Antibody variants against a YCII-related domain-containing protein

The starting design was an antibody Fv that sat across a helix and neighbouring loops of its target, a YCII-related domain-containing protein. All structures and binding effects described here were inferred by computation, and none was observed experimentally.

Target sequence: MKYFAALAPMKDAQKSKEYRQQHLDFLKEQREAGHVFMYGRFADGAGGLVIYRGESLEAVEALVRQDPYVTSGARHYEVHEWDMQTDYTIQA

Starting design: VH: QVQLVQSGAEVKKPGASVKVSCKASGYTFTNYVINWVRQAPGQGLEWMGWIAISSGSTDYAQKVQGRVTMTADTSTSTAYMDLRSLRSDDTAVYYCARGLSKTSNEDEEVWGQGTTVTVSS VL: DIVMTQTPLSLSVTPGQPASISCKSSQSLQVSYGRHFLYWYLQKPGQPPQLLIYEDSNRLSGVPDRFSGSGSGTDFTLKISRVEAEDVGIYYCMQNLHDFETFGQGTKVEIK

Predicted complex (target, then binder):
Amino acid sequence: MKYFAALAPMKDAQKSKEYRQQHLDFLKEQREAGHVFMYGRFADGAGGLVIYRGESLEAVEALVRQDPYVTSGARHYEVHEWDMQTDYTIQA
Amino acid sequence: QVQLVQSGAEVKKPGASVKVSCKASGYTFTNYVINWVRQAPGQGLEWMGWIAISSGSTDYAQKVQGRVTMTADTSTSTAYMDLRSLRSDDTAVYYCARGLSKTSNEDEEVWGQGTTVTVSS
Amino acid sequence: DIVMTQTPLSLSVTPGQPASISCKSSQSLQVSYGRHFLYWYLQKPGQPPQLLIYEDSNRLSGVPDRFSGSGSGTDFTLKISRVEAEDVGIYYCMQNLHDFETFGQGTKVEIK
Repeated sequence: MKYFAALAPMKDAQKSKEYRQQHLDFLKEQREAGHVFMYGRFADGAGGLVIYRGESLEAVEALVRQDPYVTSGARHYEVHEWDMQTDYTIQA
Repeated sequence: QVQLVQSGAEVKKPGASVKVSCKASGYTFTNYVINWVRQAPGQGLEWMGWIAISSGSTDYAQKVQGRVTMTADTSTSTAYMDLRSLRSDDTAVYYCARGLSKTSNEDEEVWGQGTTVTVSS
Repeated sequence: DIVMTQTPLSLSVTPGQPASISCKSSQSLQVSYGRHFLYWYLQKPGQPPQLLIYEDSNRLSGVPDRFSGSGSGTDFTLKISRVEAEDVGIYYCMQNLHDFETFGQGTKVEIK
């Protein structure tokens, strides 16, 4: 199981407002399926970050392409495999 | 062409309610929020809130929170703003607006013509 | 809320002369890729507001090139290189950084 950082920088503020609920619903579905580990908005309004769990970059990119923020054009996106390091205990 | 056409002027007494309509045409109504902005006589623009058409989700300015309800009817492509417990300082022109849309061809932003609401005893 | 402060609040200009309007935000409006979610509107007498400049410096299609926006961070300026009679009205800056929009107080531009 690998981790992937999916950045979603702001692209269209009006579409981001329109599809916010659908995006949140999508993230809930992915959390319930075990595909999303962490998520949030940047406090400065630059966009959002979602940390995915998956077997490959291709599999995670396929999930990201289904996000209403991506399909609507509300956000840019870029996905990177993340070699996650922490000094804290992380509960799976 | 994108158009927002609003309902006509209203005269109300303090404590009443007003419901302003905003009919959209020329675009896919469910793809963009509708913003509501008001302007008191001789004053600047004051944002009131927006409604996400596809979900019905809303966010309201703190000043009107609790007194405003924004709704939409997708079958008629019409957005509504219902302001309750009217006070004299709610006298204003009320605008609906579809904010800037960056389509594949053109950037555009559209405002309704405005609806004058007068609140007087 | 992000507070938007315009100066001056009123400006009287001889036709053909330049005009400059300042807008300051209470926090940075910068987003990804060096963009700023700062917008300029003109409200002509008896009309709804109309967008002139989006994201600090981009003119909307059909807006004359005598209008230019510039700035960064918290400080923004709208310039009109040669004011014409059709430019009369109230100019507003607006921010759209988060879920809530905020307008400046407006700057009334008139012809002497």

Numbering runs sequentially along each chain. Antibody residues are marked heavy or light, and all others belong to the target.

The heavy chain's first two binding loops, CDR-H1 and CDR-H2, surrounded Glu18 on the helix, while heavy Trp50 lay against Lys17 and Arg20. The light chain met the loop around Met10 with CDR-L1 and offered acidic side chains to Lys17, Arg20 and Arg41 from CDR-L3. Each candidate was built on the best design so far, the working design, and compared with it.

The first candidate combined heavy p.Trp50Gln and heavy p.Lys102Tyr. The tryptophan had rested on Lys17 and Arg20, and the lysine, in CDR-H3, had only grazed Asp12. Predicted affinity fell sharply, and no reliable binding pose emerged. Losing a broad aromatic surface beneath two long side chains was a plausible cause, although the two effects could not be separated.

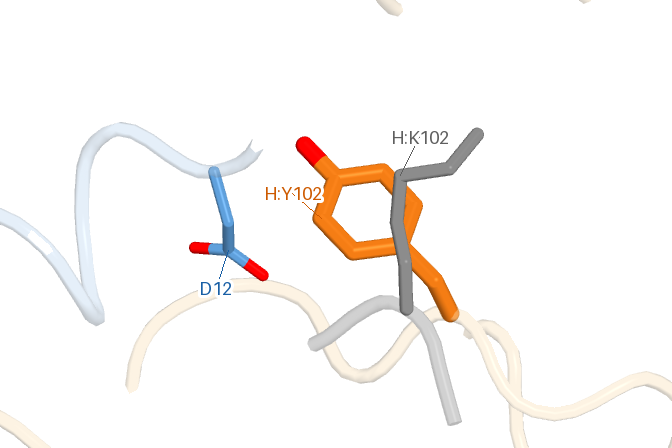
Heavy p.Lys102Tyr is overlaid on the earlier pose beside target Asp12, with the old side chain gray, the new one orange and the target blue. The close-ups each come from a single predicted structure, whose polar contacts are dashed; some don't hold up in repeat predictions, and the text doesn't count them.

Next came heavy p.Ser57Asp in CDR-H2, where serine had made glancing contact with Gln21. Predicted affinity rose, and this became the working design. The aspartate lay against Gln21 and formed a salt bridge with Arg20, which already paired with heavy Asp59 and light Asp99. Arginine can engage several partners at once, and the added charge pair probably explained the gain.

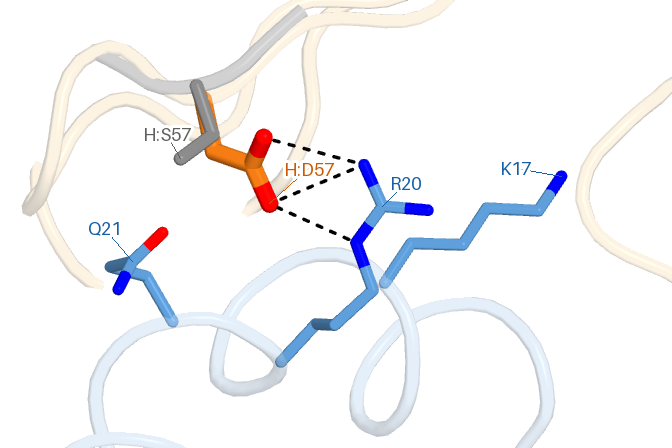
Heavy p.Ser57Asp is shown with target Lys17, Arg20 and Gln21.

Heavy p.Thr103Pro was then paired with light p.Asn96Phe. The CDR-H3 threonine had touched Lys11, Asp12 and Gly73, making both backbone and side-chain hydrogen bonds to Asp12. The CDR-L3 asparagine had hydrogen-bonded to Lys17. Together they were predicted to destabilize the complex severely, and the antibody could not be placed with confidence. Proline lacks a backbone amide hydrogen and phenylalanine has no polar side-chain group, so either could have broken useful bonds.

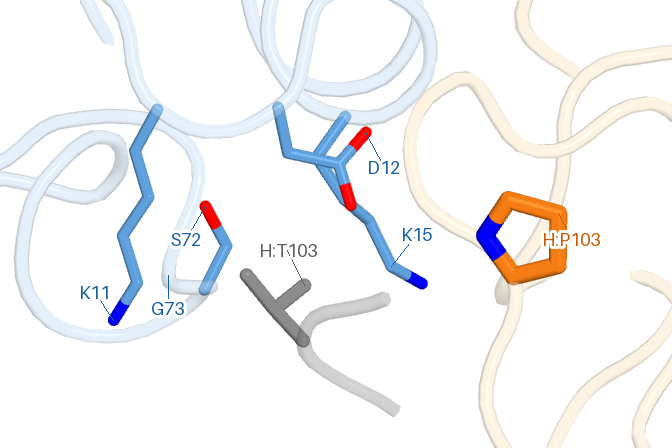
Heavy p.Thr103Pro is superimposed on the earlier pose among target Lys11, Asp12, Lys15, Ser72 and Gly73.

Light p.Asn96Lys changed that same partner of Lys17 on its own. The modelled interaction got much weaker, leaving no trustworthy pose to inspect. Presumably, exchanging a neutral hydrogen-bond acceptor for a longer, positive side chain both removed the bond and repelled the target's lysine.

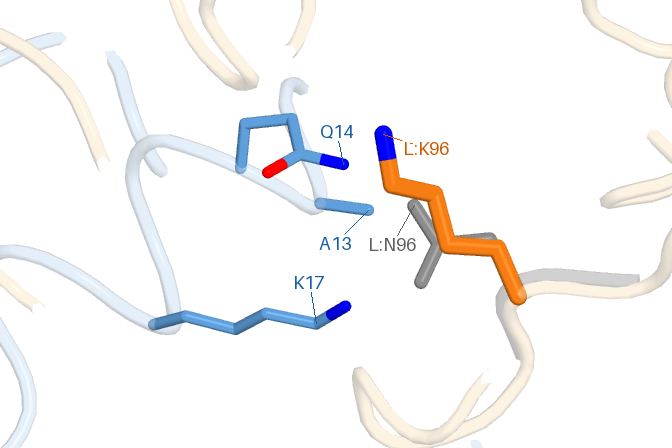
Light p.Asn96Lys is laid onto the earlier pose near target Ala13, Gln14 and Lys17.

Heavy p.Ser54Thr added a methyl group to a CDR-H2 serine that had hydrogen-bonded to Glu18 and Gln22, with a backbone bond to Glu18 as well. Predicted affinity fell. Threonine only brushed those residues, and the bonds were gone. Although it kept the hydroxyl, its branched shape apparently did not allow the same close approach.

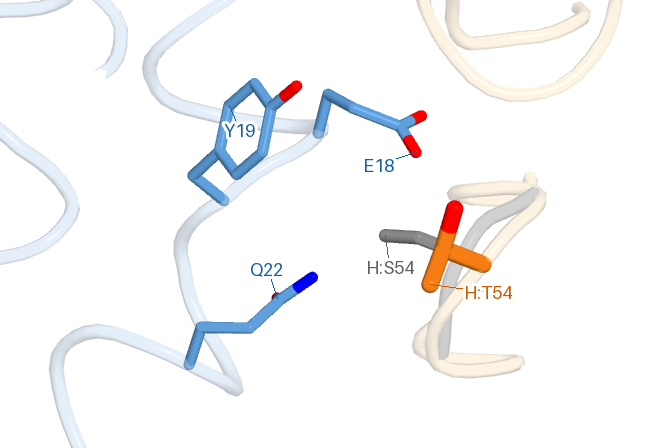
Heavy p.Ser54Thr appears with target Glu18, Tyr19 and Gln22.

In CDR-L3, light p.Glu101Asn replaced a glutamate that had formed a salt bridge with Lys17. A large fall in predicted affinity followed, and the binding geometry was left uncertain. Asparagine is shorter and uncharged, so it probably could not hold the lysine as glutamate had.

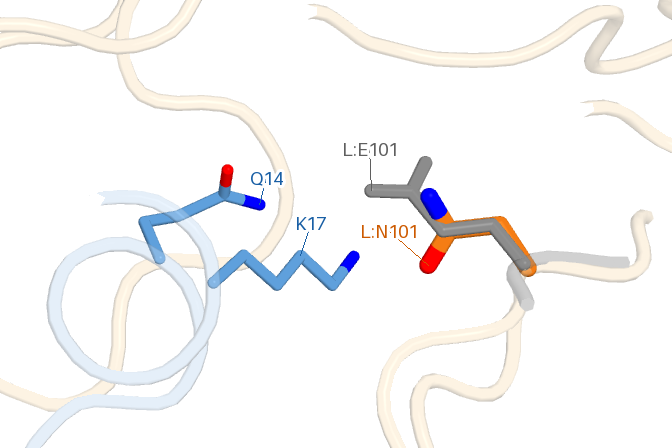
Light p.Glu101Asn is overlaid on the earlier pose with target Gln14 and Lys17.

Another candidate joined heavy p.Asp57Glu to light p.Glu101Tyr. The aspartate had paired with Arg20 and touched Gln21, while the glutamate had paired with Lys17. The modelled interaction became far weaker, with no dependable pose. The preceding candidate made the lost charge beside Lys17 the likelier cause, but the longer acid on the heavy chain was never assessed alone.

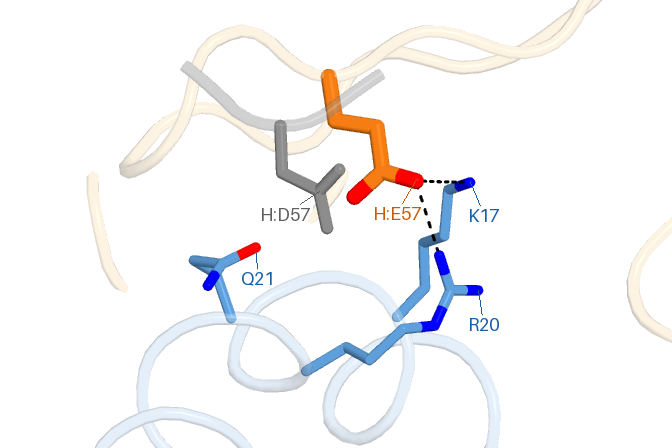
Heavy p.Asp57Glu is drawn beside target Lys17, Arg20 and Gln21.

Heavy p.Lys102Glu reversed the charge of a residue that, in the working design, made a backbone hydrogen bond to Asp12. The substitution was predicted to stabilize the complex and was carried forward. The glutamate rested against Asp12, bringing like charges together, so its own contacts did not readily explain the result. Elsewhere, heavy Asn31 moved its backbone bond from Lys15 to Gln14, heavy Val33 gained a backbone bond to Gln14, and heavy Tyr32 settled against it. Better seating around Gln14 may have outweighed both the repulsion and a lost contact between heavy Thr103 and Gly73.

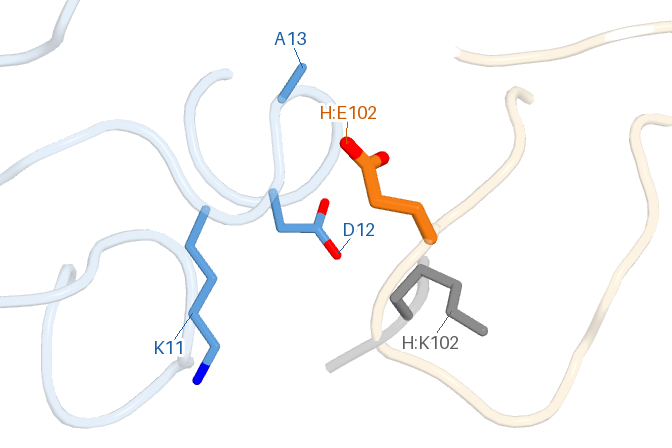
Heavy p.Lys102Glu is shown with target Lys11, Asp12 and Ala13.

In CDR-H1, heavy p.Asn31Glu altered one of those backbone partners of Gln14. Predicted affinity was essentially unchanged, and the working design stood. The glutamate only skimmed Glu18 and Tyr19, and heavy Val33 lost its hold on Gln14. The contacts left it unclear why these losses cost so little.

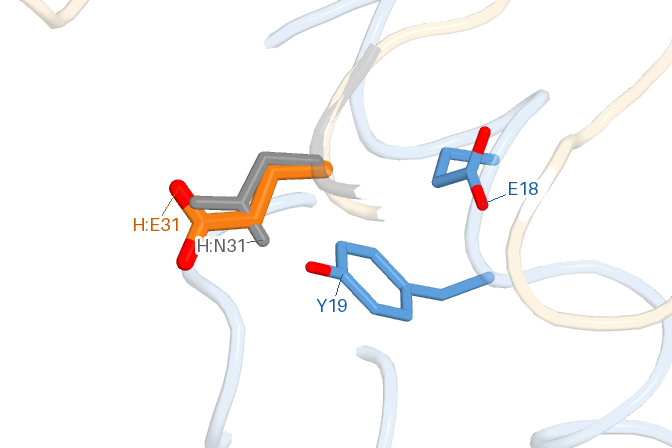
Heavy p.Asn31Glu appears beside target Glu18 and Tyr19.

Heavy p.Thr103Lys replaced the threonine that lay against Lys11 and Asp12 and, at this stage, hydrogen-bonded to Asp12 and Lys15. Predicted affinity fell steeply. The lysine found no stable partner, and CDR-H1 lost its contacts with Gln14, although heavy Glu102 gained a backbone bond to Asp12. A long positive side chain was probably ill suited to a site flanked by two target lysines.

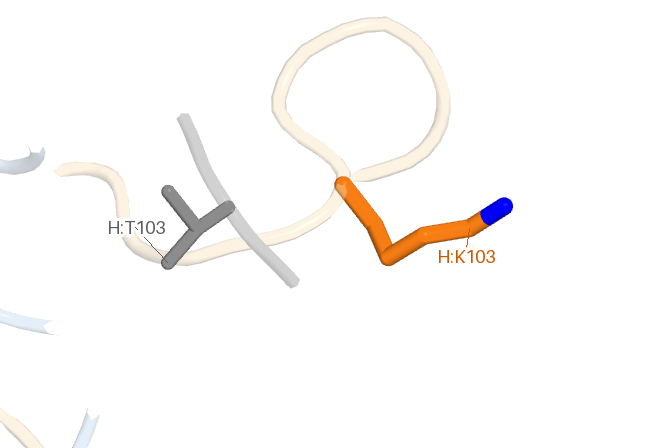
Heavy p.Thr103Lys is shown with the earlier antibody laid onto the new pose.

Light p.Asp99Gly removed the CDR-L3 side chain that had bridged Arg20 and Arg41. This was predicted to destabilize the complex greatly, and no convincing arrangement was found. The loss of two salt bridges was the likely reason, perhaps compounded by the flexibility of glycine.

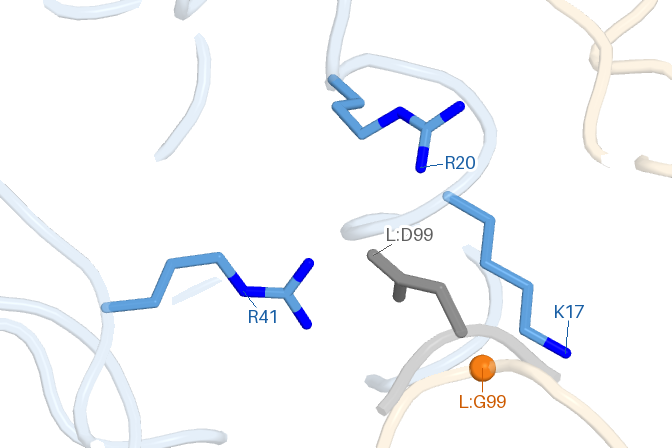
Light p.Asp99Gly is superimposed on the earlier pose with target Lys17, Arg20 and Arg41.

Heavy p.Asp59Glu lengthened another salt-bridge partner of Arg20, this time in CDR-H2. The modelled interaction held about steady, and the substitution was not kept. Glutamate preserved the bridge and leaned against the arginine, suggesting that charge mattered more here than exact length.

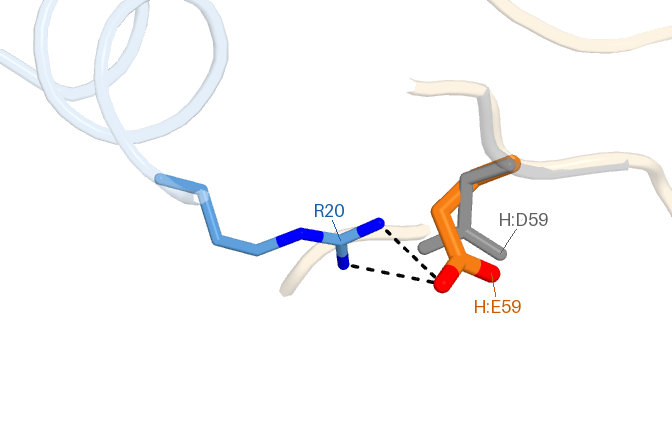
Heavy p.Asp59Glu is drawn with target Arg20.

Heavy p.Asn31Glu then returned alongside heavy p.Gly99Pro. The asparagine had made its backbone bond to Gln14, which the CDR-H3 glycine had scarcely reached. The modelled interaction got stronger, and both substitutions entered the working design. Proline fitted against Gln14 and glutamate kept the backbone bond, though heavy Val33 packed less with Gln14 and the light chain lost a hydrogen bond to Met10 and a contact with His76. Since the glutamate alone had been neutral, the gain probably depended on proline, which may have added contact surface and stiffened the loop. Cooperation between the two remained possible.

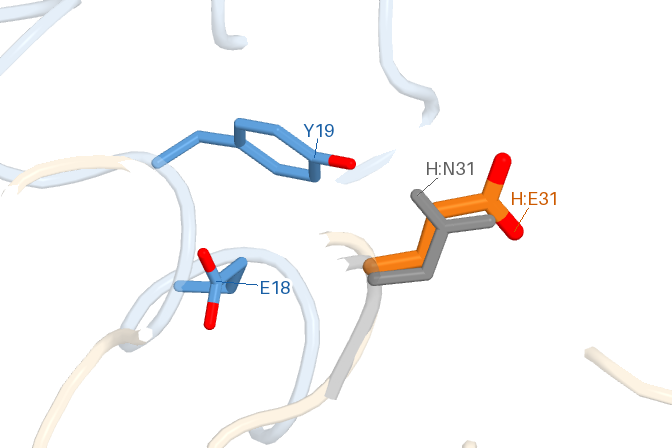
Heavy p.Asn31Glu is shown near target Glu18 and Tyr19.

Heavy p.Thr103Asp put an acid where threonine had touched Lys11 and hydrogen-bonded to Asp12. Predicted affinity hardly moved, so threonine stayed. Aspartate gave up those contacts and sat near the like charge of Asp12, but it formed a salt bridge with Lys15 that seemingly balanced the cost.

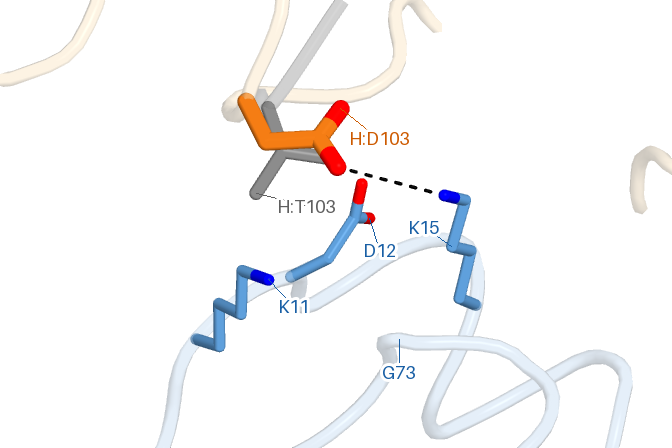
Heavy p.Thr103Asp appears among target Lys11, Asp12, Lys15 and Gly73.

Heavy p.Ser101Ile and heavy p.Glu102Ile made two adjacent CDR-H3 positions hydrophobic. The serine had hydrogen-bonded to Asp12 and touched Gln14, and the glutamate had lain near Asp12. The pair was predicted to destabilize the complex and was set aside. Heavy Ile101 contacted Gln14 and Lys15, and heavy Ile102 made a backbone bond to Asp12, but the serine's bond and the CDR-H1 contacts with Gln14 disappeared. The branched side chains may have shifted the loops, though neither could be blamed individually.

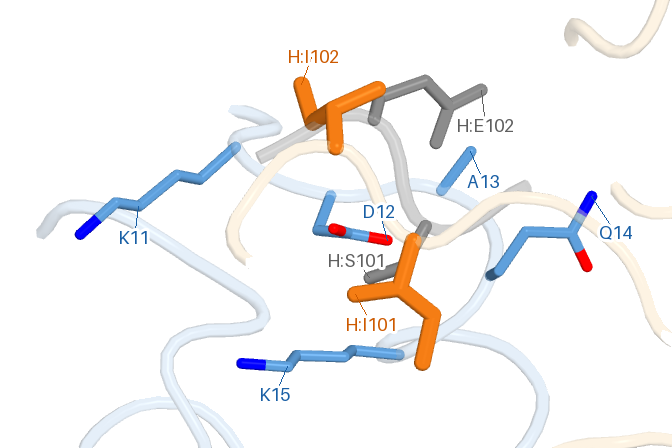
Heavy p.Ser101Ile and heavy p.Glu102Ile are shown with target Lys11, Asp12, Ala13, Gln14 and Lys15.

The best design overall carried p.Asn31Glu, p.Ser57Asp, p.Gly99Pro and p.Lys102Glu, all in the heavy chain. Its predicted affinity was far above that of the starting design, and its interface was modelled with confidence.

Final design: VH: QVQLVQSGAEVKKPGASVKVSCKASGYTFTEYVINWVRQAPGQGLEWMGWIAISSGDTDYAQKVQGRVTMTADTSTSTAYMDLRSLRSDDTAVYYCARPLSETSNEDEEVWGQGTTVTVSS VL: DIVMTQTPLSLSVTPGQPASISCKSSQSLQVSYGRHFLYWYLQKPGQPPQLLIYEDSNRLSGVPDRFSGSGSGTDFTLKISRVEAEDVGIYYCMQNLHDFETFGQGTKVEIK

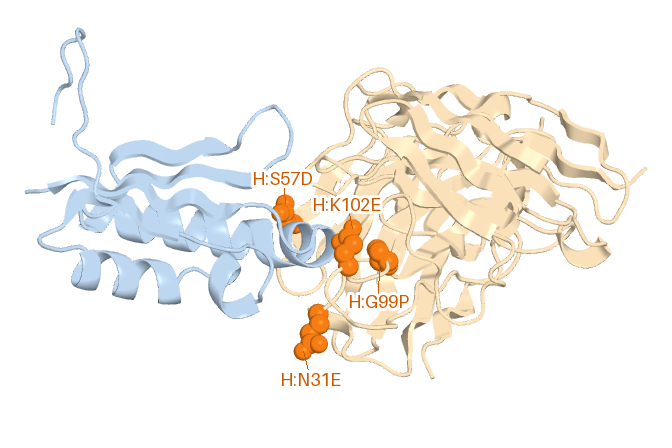
The whole final complex is shown with the target pale blue, the antibody pale orange and the side chains that differ from the start as orange spheres.

Taken together, the predictions favored a binder that met the target's basic patch with acids: light Glu101 for Lys17, light Asp99 for Arg20 and Arg41, and heavy Asp57 plus either acid at heavy position 59 for Arg20. Beside them, the best designs kept neutral, polar light Asn96 and aromatic heavy Trp50, though the tryptophan was only changed as part of a pair. Along the helix, the predictions preferred small heavy Ser54 at Glu18 and Gln22, with heavy Pro99 and the CDR-H1 backbone against Gln14. Near Asp12 they favored a polar stretch of heavy Ser101, heavy Glu102 and either threonine or aspartate at heavy position 103. They argued against removing the light chain's salt bridges, placing lysine at light position 96 or heavy position 103, adding a branch at heavy position 54, or making heavy positions 101 and 102 hydrophobic together.